A binder for this site on the surface-adhesin E family protein from Acinetobacter had a mixed surface to cover: aliphatic and aromatic side chains on strands and a helix, interspersed with polar groups and bordered by loops carrying acidic residues. Burying the greasy parts of such a surface generally pays, but polar groups that lose their water need new partners.

Target sequence: MNFKNVLILSICGLISTNSFSESNWELIGKNEVGVYYEIKPDSISSINQSYPRATHKAWIKSVVVEDKIQDGLAVGDYNLSLMYFDCENNTLGVKSSTNYVKQKNGTVKNILLTSYLSSMFDVIPGSIGNVVYDRVCN

Starting minibinder, 75 residues: MFEEIVKSQRETLKQIKQAHKDGDIERLKDKILYFRALQSKFVGMASFLGLKDLGDLGKESESLNKQMQKIRNSL

The two are predicted to dock like this:
Amino acid sequence: MNFKNVLILSICGLISTNSFSESNWELIGKNEVGVYYEIKPDSISSINQSYPRATHKAWIKSVVVEDKIQDGLAVGDYNLSLMYFDCENNTLGVKSSTNYVKQKNGTVKNILLTSYLSSMFDVIPGSIGNVVYDRVCN
Amino acid sequence: MFEEIVKSQRETLKQIKQAHKDGDIERLKDKILYFRALQSKFVGMASFLGLKDLGDLGKESESLNKQMQKIRNSL
Repeated sequence: MNFKNVLILSICGLISTNSFSESNWELIGKNEVGVYYEIKPDSISSINQSYPRATHKAWIKSVVVEDKIQDGLAVGDYNLSLMYFDCENNTLGVKSSTNYVKQKNGTVKNILLTSYLSSMFDVIPGSIGNVVYDRVCN
Repeated sequence: MFEEIVKSQRETLKQIKQAHKDGDIERLKDKILYFRALQSKFVGMASFLGLKDLGDLGKESESLNKQMQKIRNSL
């Protein structure tokens, strides 16, 4: 079974090249303006929050891959958002959000866009929010 | 959330105008960077949620952004 063993090792080698910290994020989709959305699967967890009601939370990452919007983010800049979900009522919301912006000196500046969870939004069919909701709740 | 973002945009724009008047370039650049992050959040969340029209909030956010850009472009 030497050929099959060599093939298995080659597959493991390819998996190893994916281990540079980004392997913990699962791609959800790309929007029309050059942003990729990813979810961290091991961050999906149950919660019991009453106001507003939420049943789950997860970390969502968005990465600029095409600089099509003049919003202060360039290719490779990203956002991390802690999102809350109500899997019973088909809603989601944002608990916290932080931009990570590469500076000219090579450092990364964290821009905390502080929000507390003040509102939940109905999930719109066909949106990226719908895909994320389904991944968390189904 | 969108109301809170626009409220923060209003407040940050006031700080931008004051820093510009005071000649405090370091503070001005920091506040412009923060304002642009607020705009990114507004636009990004609207896209994520599939919201095409945020009515008066969307119009105000755009208007505030144009005022910020006018100051930024004068530097």

All structures here were computed, and every effect on binding came from a calculation rather than an experiment. The binder initially engaged mostly through helix 2, with help from its N terminus. A script chose the mutations, always in the binder, and each design was built from and compared with the best design so far.

The first design combined p.Leu33Met + p.Phe48Met + p.Leu49Ile, all in helix 2. Leu33 had rested on target Lys109 and Ile111, Leu49 on target Leu92 and Phe121, and Phe48 in a pocket of target Tyr37, Met83, Leu92, Ile128, Gly129 and Val132. Predicted affinity was much lower, and the starting design stayed. Met48 kept a backbone hydrogen bond to target Gly129 but no longer reached Leu92 or Val132, Met33 lost target Ile111, and Ile49 kept the same neighbours. A poorly filled pocket was a plausible cause, though no mutation was isolated.

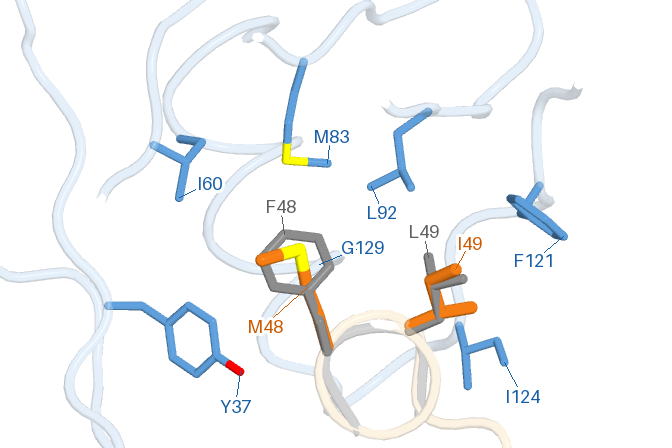
The p.Phe48Met and p.Leu49Ile sites near target Tyr37, Met83, Leu92 and Phe121, with old side chains gray, new ones orange and target residues blue. Only one of the repeated predictions is pictured each time, with dashes for its possible hydrogen bonds; a bond that most other predictions lack is treated as absent in the text.

In p.Lys41Glu, the charge was reversed on a helix 2 residue that had lain against target Ser97 and Leu113. Predicted affinity was higher, making this the best design so far. Glu41 hydrogen-bonded to target Ser97 and retained Leu113, while binder Arg36 gained a hydrogen bond to the backbone of target Gly72. This largely uncharged spot may have been a poor home for a long, cationic lysine.

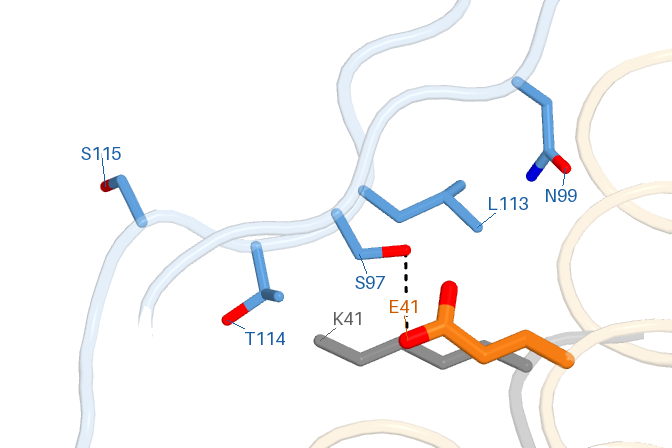
Binder p.Lys41Glu beside target Ser97, Asn99 and Leu113.

Next came p.Phe48Leu + p.Leu49Phe + p.Gln69Arg, altering the pocket residue, its neighbour and a helix 3 glutamine that had hydrogen-bonded to target Asp71. The set was predicted to be neutral and was not kept. Leu48 reached less of the pocket, Phe49 added contacts with target Met83, Gly93 and Val94, and Arg69 formed a salt bridge with target Asp71. Gains and losses may have cancelled.

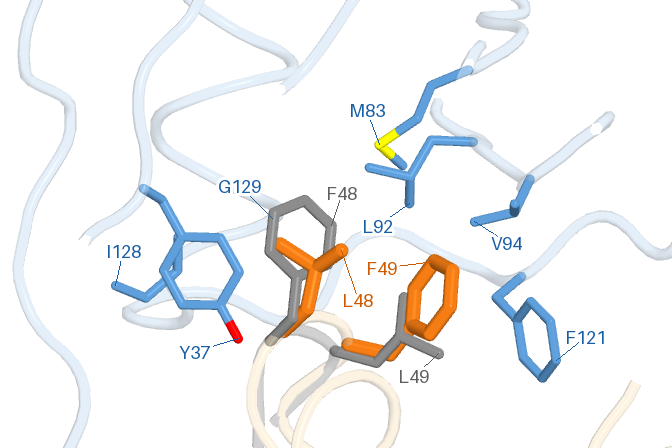
Binder p.Phe48Leu and p.Leu49Phe among target Tyr37, Met83, Val94 and Phe121.

Before p.Glu41Asn + p.Leu51Trp + p.Gln69Lys, binder Glu41 and Gln69 had hydrogen-bonded to target Ser97 and Asp71, respectively, and loop residue Leu51 had only grazed target Ile124. The combination was predicted to be deleterious. Yet Asn41 bonded to target Ser97 and Asn99, Trp51 lay on target Phe121 and Ile124, and Lys69 paired with target Asp71. These contacts did not explain the loss.

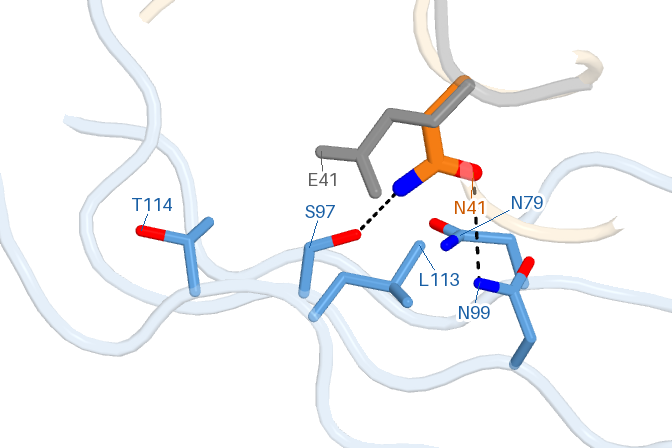
The p.Glu41Asn site with target Ser97, Asn99 and Leu113.

Another design carried p.Tyr34Ile + p.Ala37Glu + p.Arg72Tyr. In helix 2, Tyr34 had covered target Ile111 and Leu113, and Ala37 had nestled among target Leu73, Asn99 and Ile111; in helix 3, Arg72 had formed a salt bridge with target Asp71. Predicted affinity fell sharply. Glu37 hydrogen-bonded to target Asn99, but binder positions 33, 34 and 37 all lost target Ile111, and Tyr72 found no stable partner. Lost packing and the broken salt bridge could both have contributed.

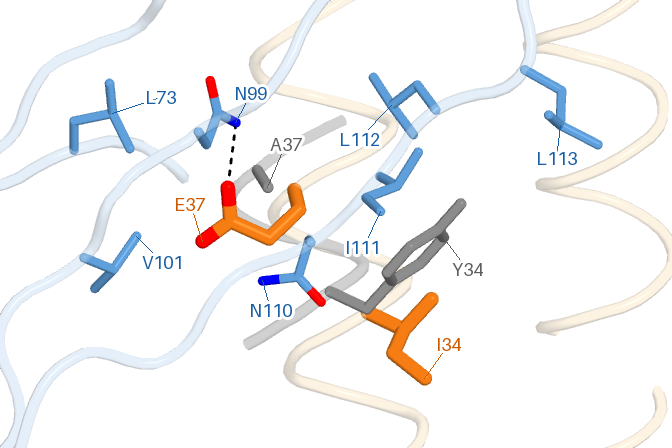
Binder p.Ala37Glu and p.Tyr34Ile near target Asn99, Asn110 and Ile111.

The single mutation p.Phe2Trp enlarged a helix 1 ring that had leaned on target Phe121. It gave lower predicted affinity. Trp2 hardly reached that residue, and binder Met1 lost target Val94, suggesting that the larger ring fitted poorly and unsettled the N terminus.

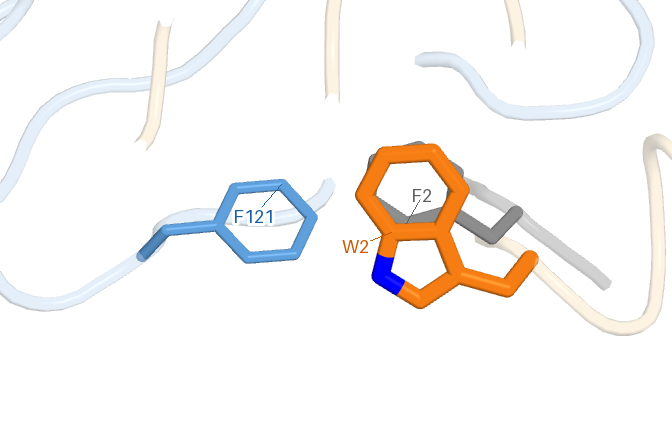
Binder p.Phe2Trp next to target Phe121.

With p.Ala37Val, a branched side chain replaced the methyl group between target Leu73, Asn99 and Ile111. Predicted affinity was essentially unchanged, so alanine stayed. Val37 kept those contacts and added target Leu113, while binder Met1 lost target Val94. There seemed to be room for a little more bulk, but no net reward.

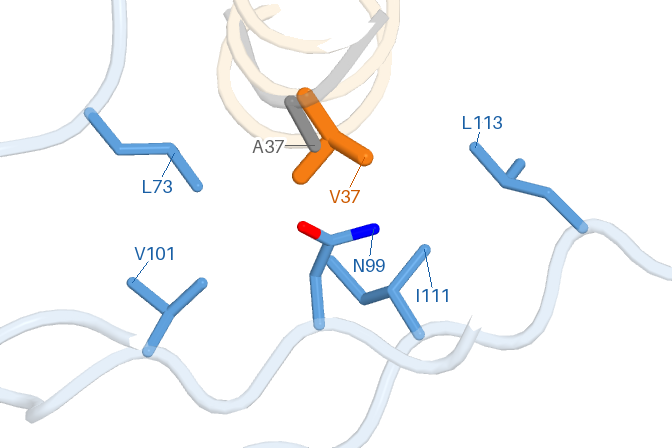
The p.Ala37Val site amid target Leu73, Asn99, Ile111 and Leu113.

The mutation p.Glu41Gln removed the charge from the side chain bonded to target Ser97. This was predicted to be neutral, and glutamate was retained. Gln41 still touched target Leu113 but lacked the hydrogen bond. The earlier gain therefore probably owed more to removing lysine than to that bond or a negative charge.

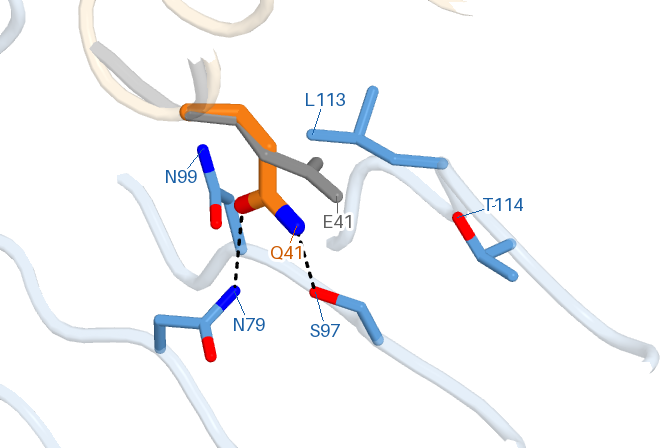
Binder p.Glu41Gln alongside target Asn79, Ser97 and Leu113.

In helix 2, p.Asp30Trp replaced the salt-bridge partner of target Lys109. Predicted affinity held about level, and the mutation was dropped. Trp30 lay against target Lys109 and Ile111, so new packing may have offset the lost charge pair.

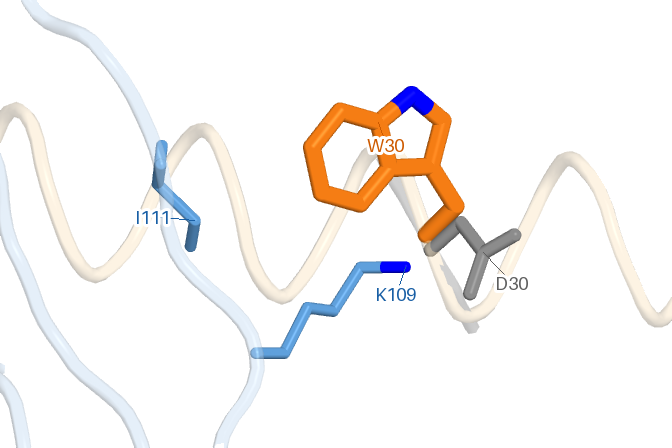
Binder p.Asp30Trp with target Lys109 and Ile111.

In helix 1, p.Glu4Gly deleted a side chain that had hydrogen-bonded to target Ser118. The prediction was neutral, leaving the best design so far in place. Gly4 merely brushed target Ser115, and binder Glu41 picked up a hydrogen bond to target Tyr116. The original bond was apparently dispensable or easily compensated.

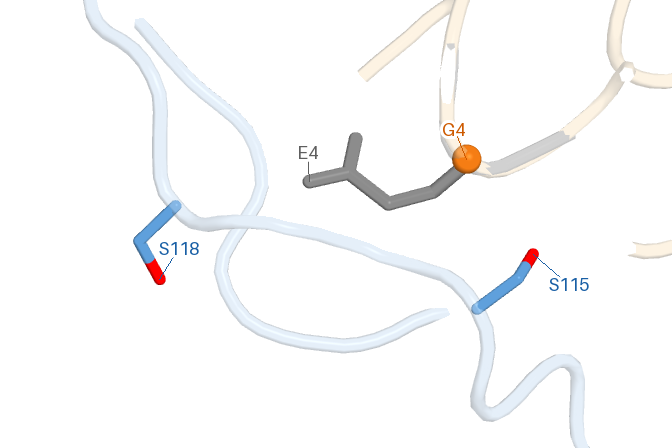
The p.Glu4Gly site near target Ser115 and Ser118.

The design p.Phe2Met + p.Ser47Met + p.Arg72Glu changed all three helices. Phe2 had contacted target Phe121, Ser47 had hydrogen-bonded to target Asn31 and Glu32, and Arg72 had paired with target Asp71. It was predicted to be strongly deleterious. The binder shifted on the target, Met2 made only glancing contact, Met47 traded the hydrogen bonds for packing on target Val33, and Glu72 had no lasting partner. Repulsion from target Asp71 was one possible cause among these losses.

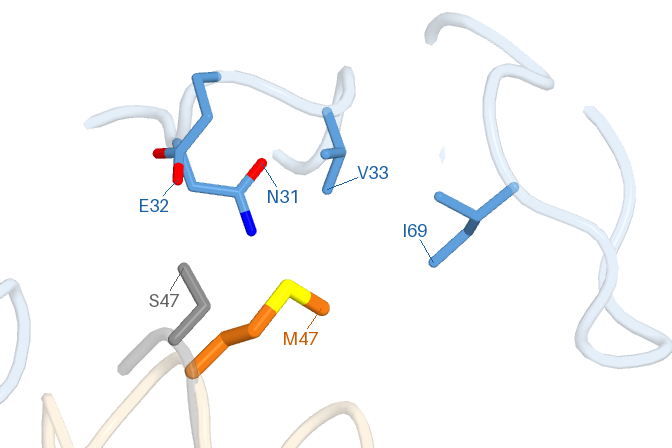
Binder p.Ser47Met facing target Asn31, Glu32 and Val33.

In the loop after helix 2, p.Gly50Phe put a ring where glycine had only skimmed target Ile124 and Ser127. There was no appreciable change in predicted affinity, and glycine stayed. Phe50 did settle against target Ile124, Gly126 and Ser127, but the cost of replacing a flexible loop glycine may have used up any gain.

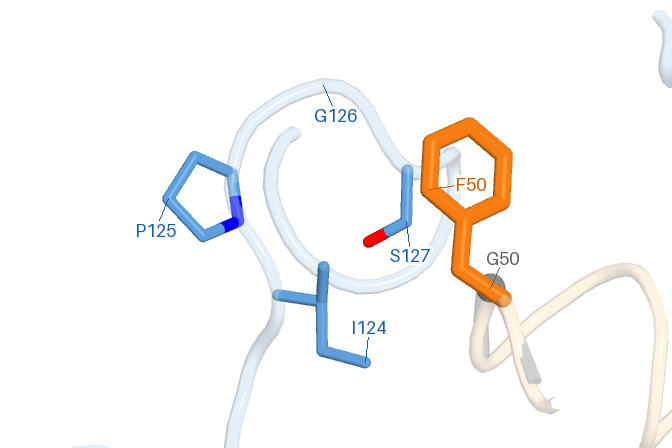
Binder p.Gly50Phe by target Ile124, Gly126 and Ser127.

Then came p.Glu4Arg + p.Ala37Ser + p.Gln69Arg. Glu4 had bonded to target Ser118, Ala37 had sat against target Leu73, Asn99 and Ile111, and Gln69 had bonded to target Asp71. Together they were predicted to be beneficial, and all three were carried forward. Arg4 hydrogen-bonded to the backbone of target Leu113, Ser37 bonded to target Asn99 while keeping Ile111, and Arg69 formed a salt bridge with target Asp71. These polar contacts presumably outweighed some lost packing on target Leu113 and the lost bond from binder Glu41 to target Ser97. No one mutation could be credited, and Arg69 had already appeared in a neutral combination.

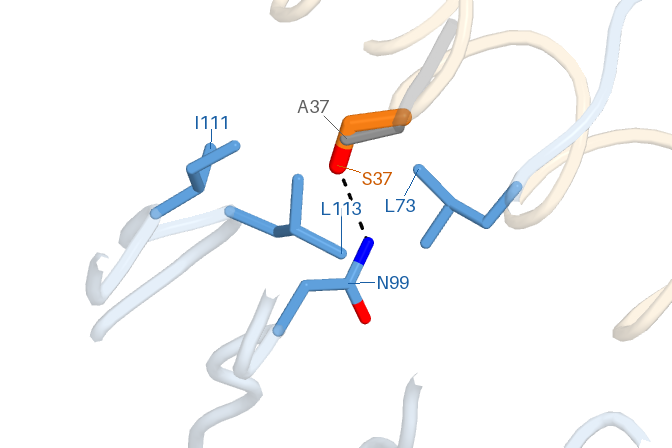
The p.Ala37Ser site with target Leu73, Asn99 and Ile111.

In helix 3, p.Asn65Asp made an acid of an amide that had hydrogen-bonded to target Asp71. Predicted affinity was about the same, and asparagine was kept. Asp65 sat close to that like charge, and binder Arg69 lost its packing there. Binder Arg69 and Arg72 may nonetheless have softened the repulsion.

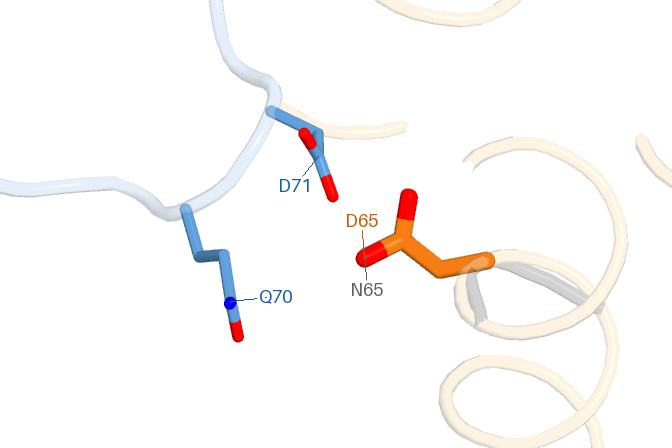
Binder p.Asn65Asp beside target Gln70 and Asp71.

Helix 2 received p.Arg36Met + p.Gln39Gly + p.Phe48His. Arg36 and Gln39 had both touched target Asp71 and had bonded to the backbone of target Gly72 and Gln70, respectively, while Phe48 had occupied the hydrophobic pocket. Predicted affinity was far lower. The binder could not be placed reliably, so no new contacts could be read. A polar ring in the pocket, missing hydrogen bonds and a helix-weakening glycine were all possible causes.

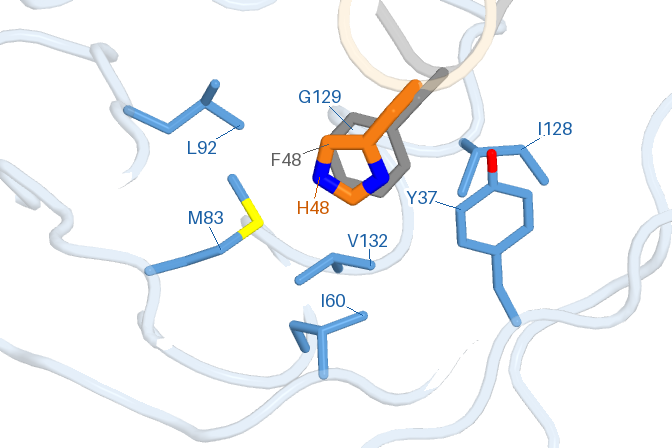
The p.Phe48His site with target Tyr37, Met83, Leu92 and Val132.

In p.Arg4Glu + p.Val43Glu + p.Asn65Lys, the outgoing Arg4 had bonded to the backbone of target Leu113, helix 2 Val43 had touched target Val33 and Ile69, and Asn65 had bonded to target Asp71. The result was lower predicted affinity. Glu4 lay against target Tyr116, Glu43 kept only target Ile69, and Lys65 touched target Asp71 without a salt bridge. Binder Gln39 and Ser40 also lost their bonds to the target backbone, hinting that a carboxylate on a nonpolar patch had disturbed its neighbours.

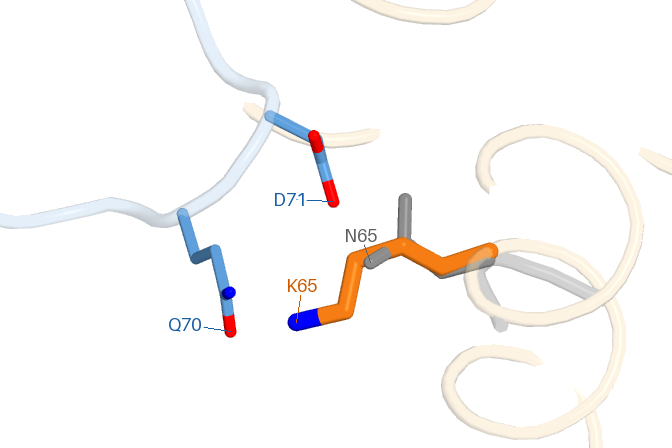
Binder p.Asn65Lys near target Gln70 and Asp71.

The design p.Asp30Tyr + p.Arg36Leu + p.Arg69Ser replaced three charged residues. Asp30 had paired with target Lys109, Arg36 had bonded to the backbone of target Gly72, and Arg69 had paired with target Asp71. This was predicted to be deleterious. Tyr30 and Leu36 merely rested on target Lys109 and Gly72, respectively, Ser69 had no consistent contact, and binder Val43 lost target Val33 and Ile69. A looser hold on the acidic target loop was a reasonable inference.

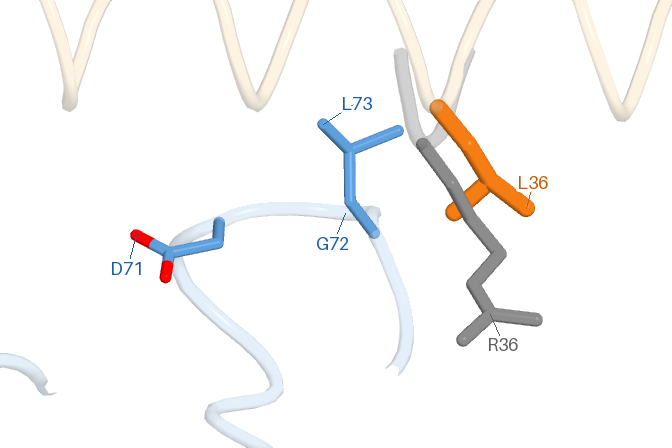
Binder p.Arg36Leu against target Asp71, Gly72 and Leu73.

The best design overall carried p.Glu4Arg + p.Ala37Ser + p.Lys41Glu + p.Gln69Arg. Its predicted affinity was much higher than that of the start, and its interface was modelled with confidence.

Final sequence: MFERIVKSQRETLKQIKQAHKDGDIERLKDKILYFRSLQSEFVGMASFLGLKDLGDLGKESESLNKQMRKIRNSL

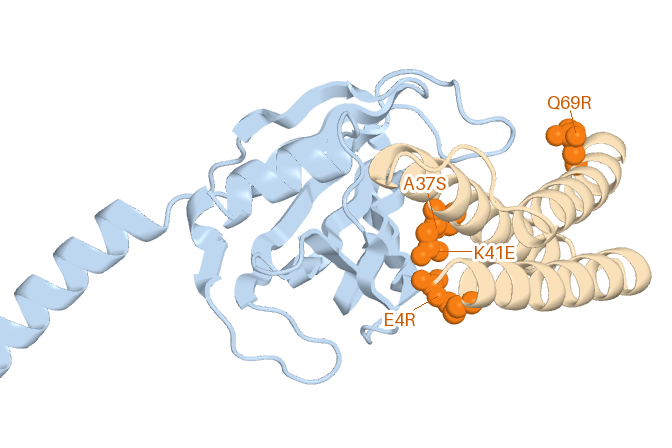
The whole final complex, with the target pale blue, the binder pale orange and side chains that differ from the start as orange spheres.

Overall, the predictions favored a hydrophobic anchor flanked by matched polar contacts. Binder Phe48 filled the pocket around target Met83, Leu92 and Val132 more fully than methionine or leucine, although it was never mutated alone. Phe2 suited target Phe121 better than tryptophan, Leu33 and Tyr34 covered target Ile111, and Val43 supplied a nonpolar partner for target Val33 and Ile69. Around target Asp71, the preferred binder offered arginines at 36, 69 and 72 and a hydrogen-bonding Gln39. Elsewhere it used a small residue at 37, serine at 47, arginine at 4 and glutamate at 41, where glutamine had done about as well.

The predictions argued against lysine at binder position 41 and, with the caution due to combined mutations, against acids at 37, 43 or 72, histidine at 48, and stripping polar partners from the acidic target loop. Extra hydrophobic bulk at 30, 37 or 50 added packing without raising predicted affinity.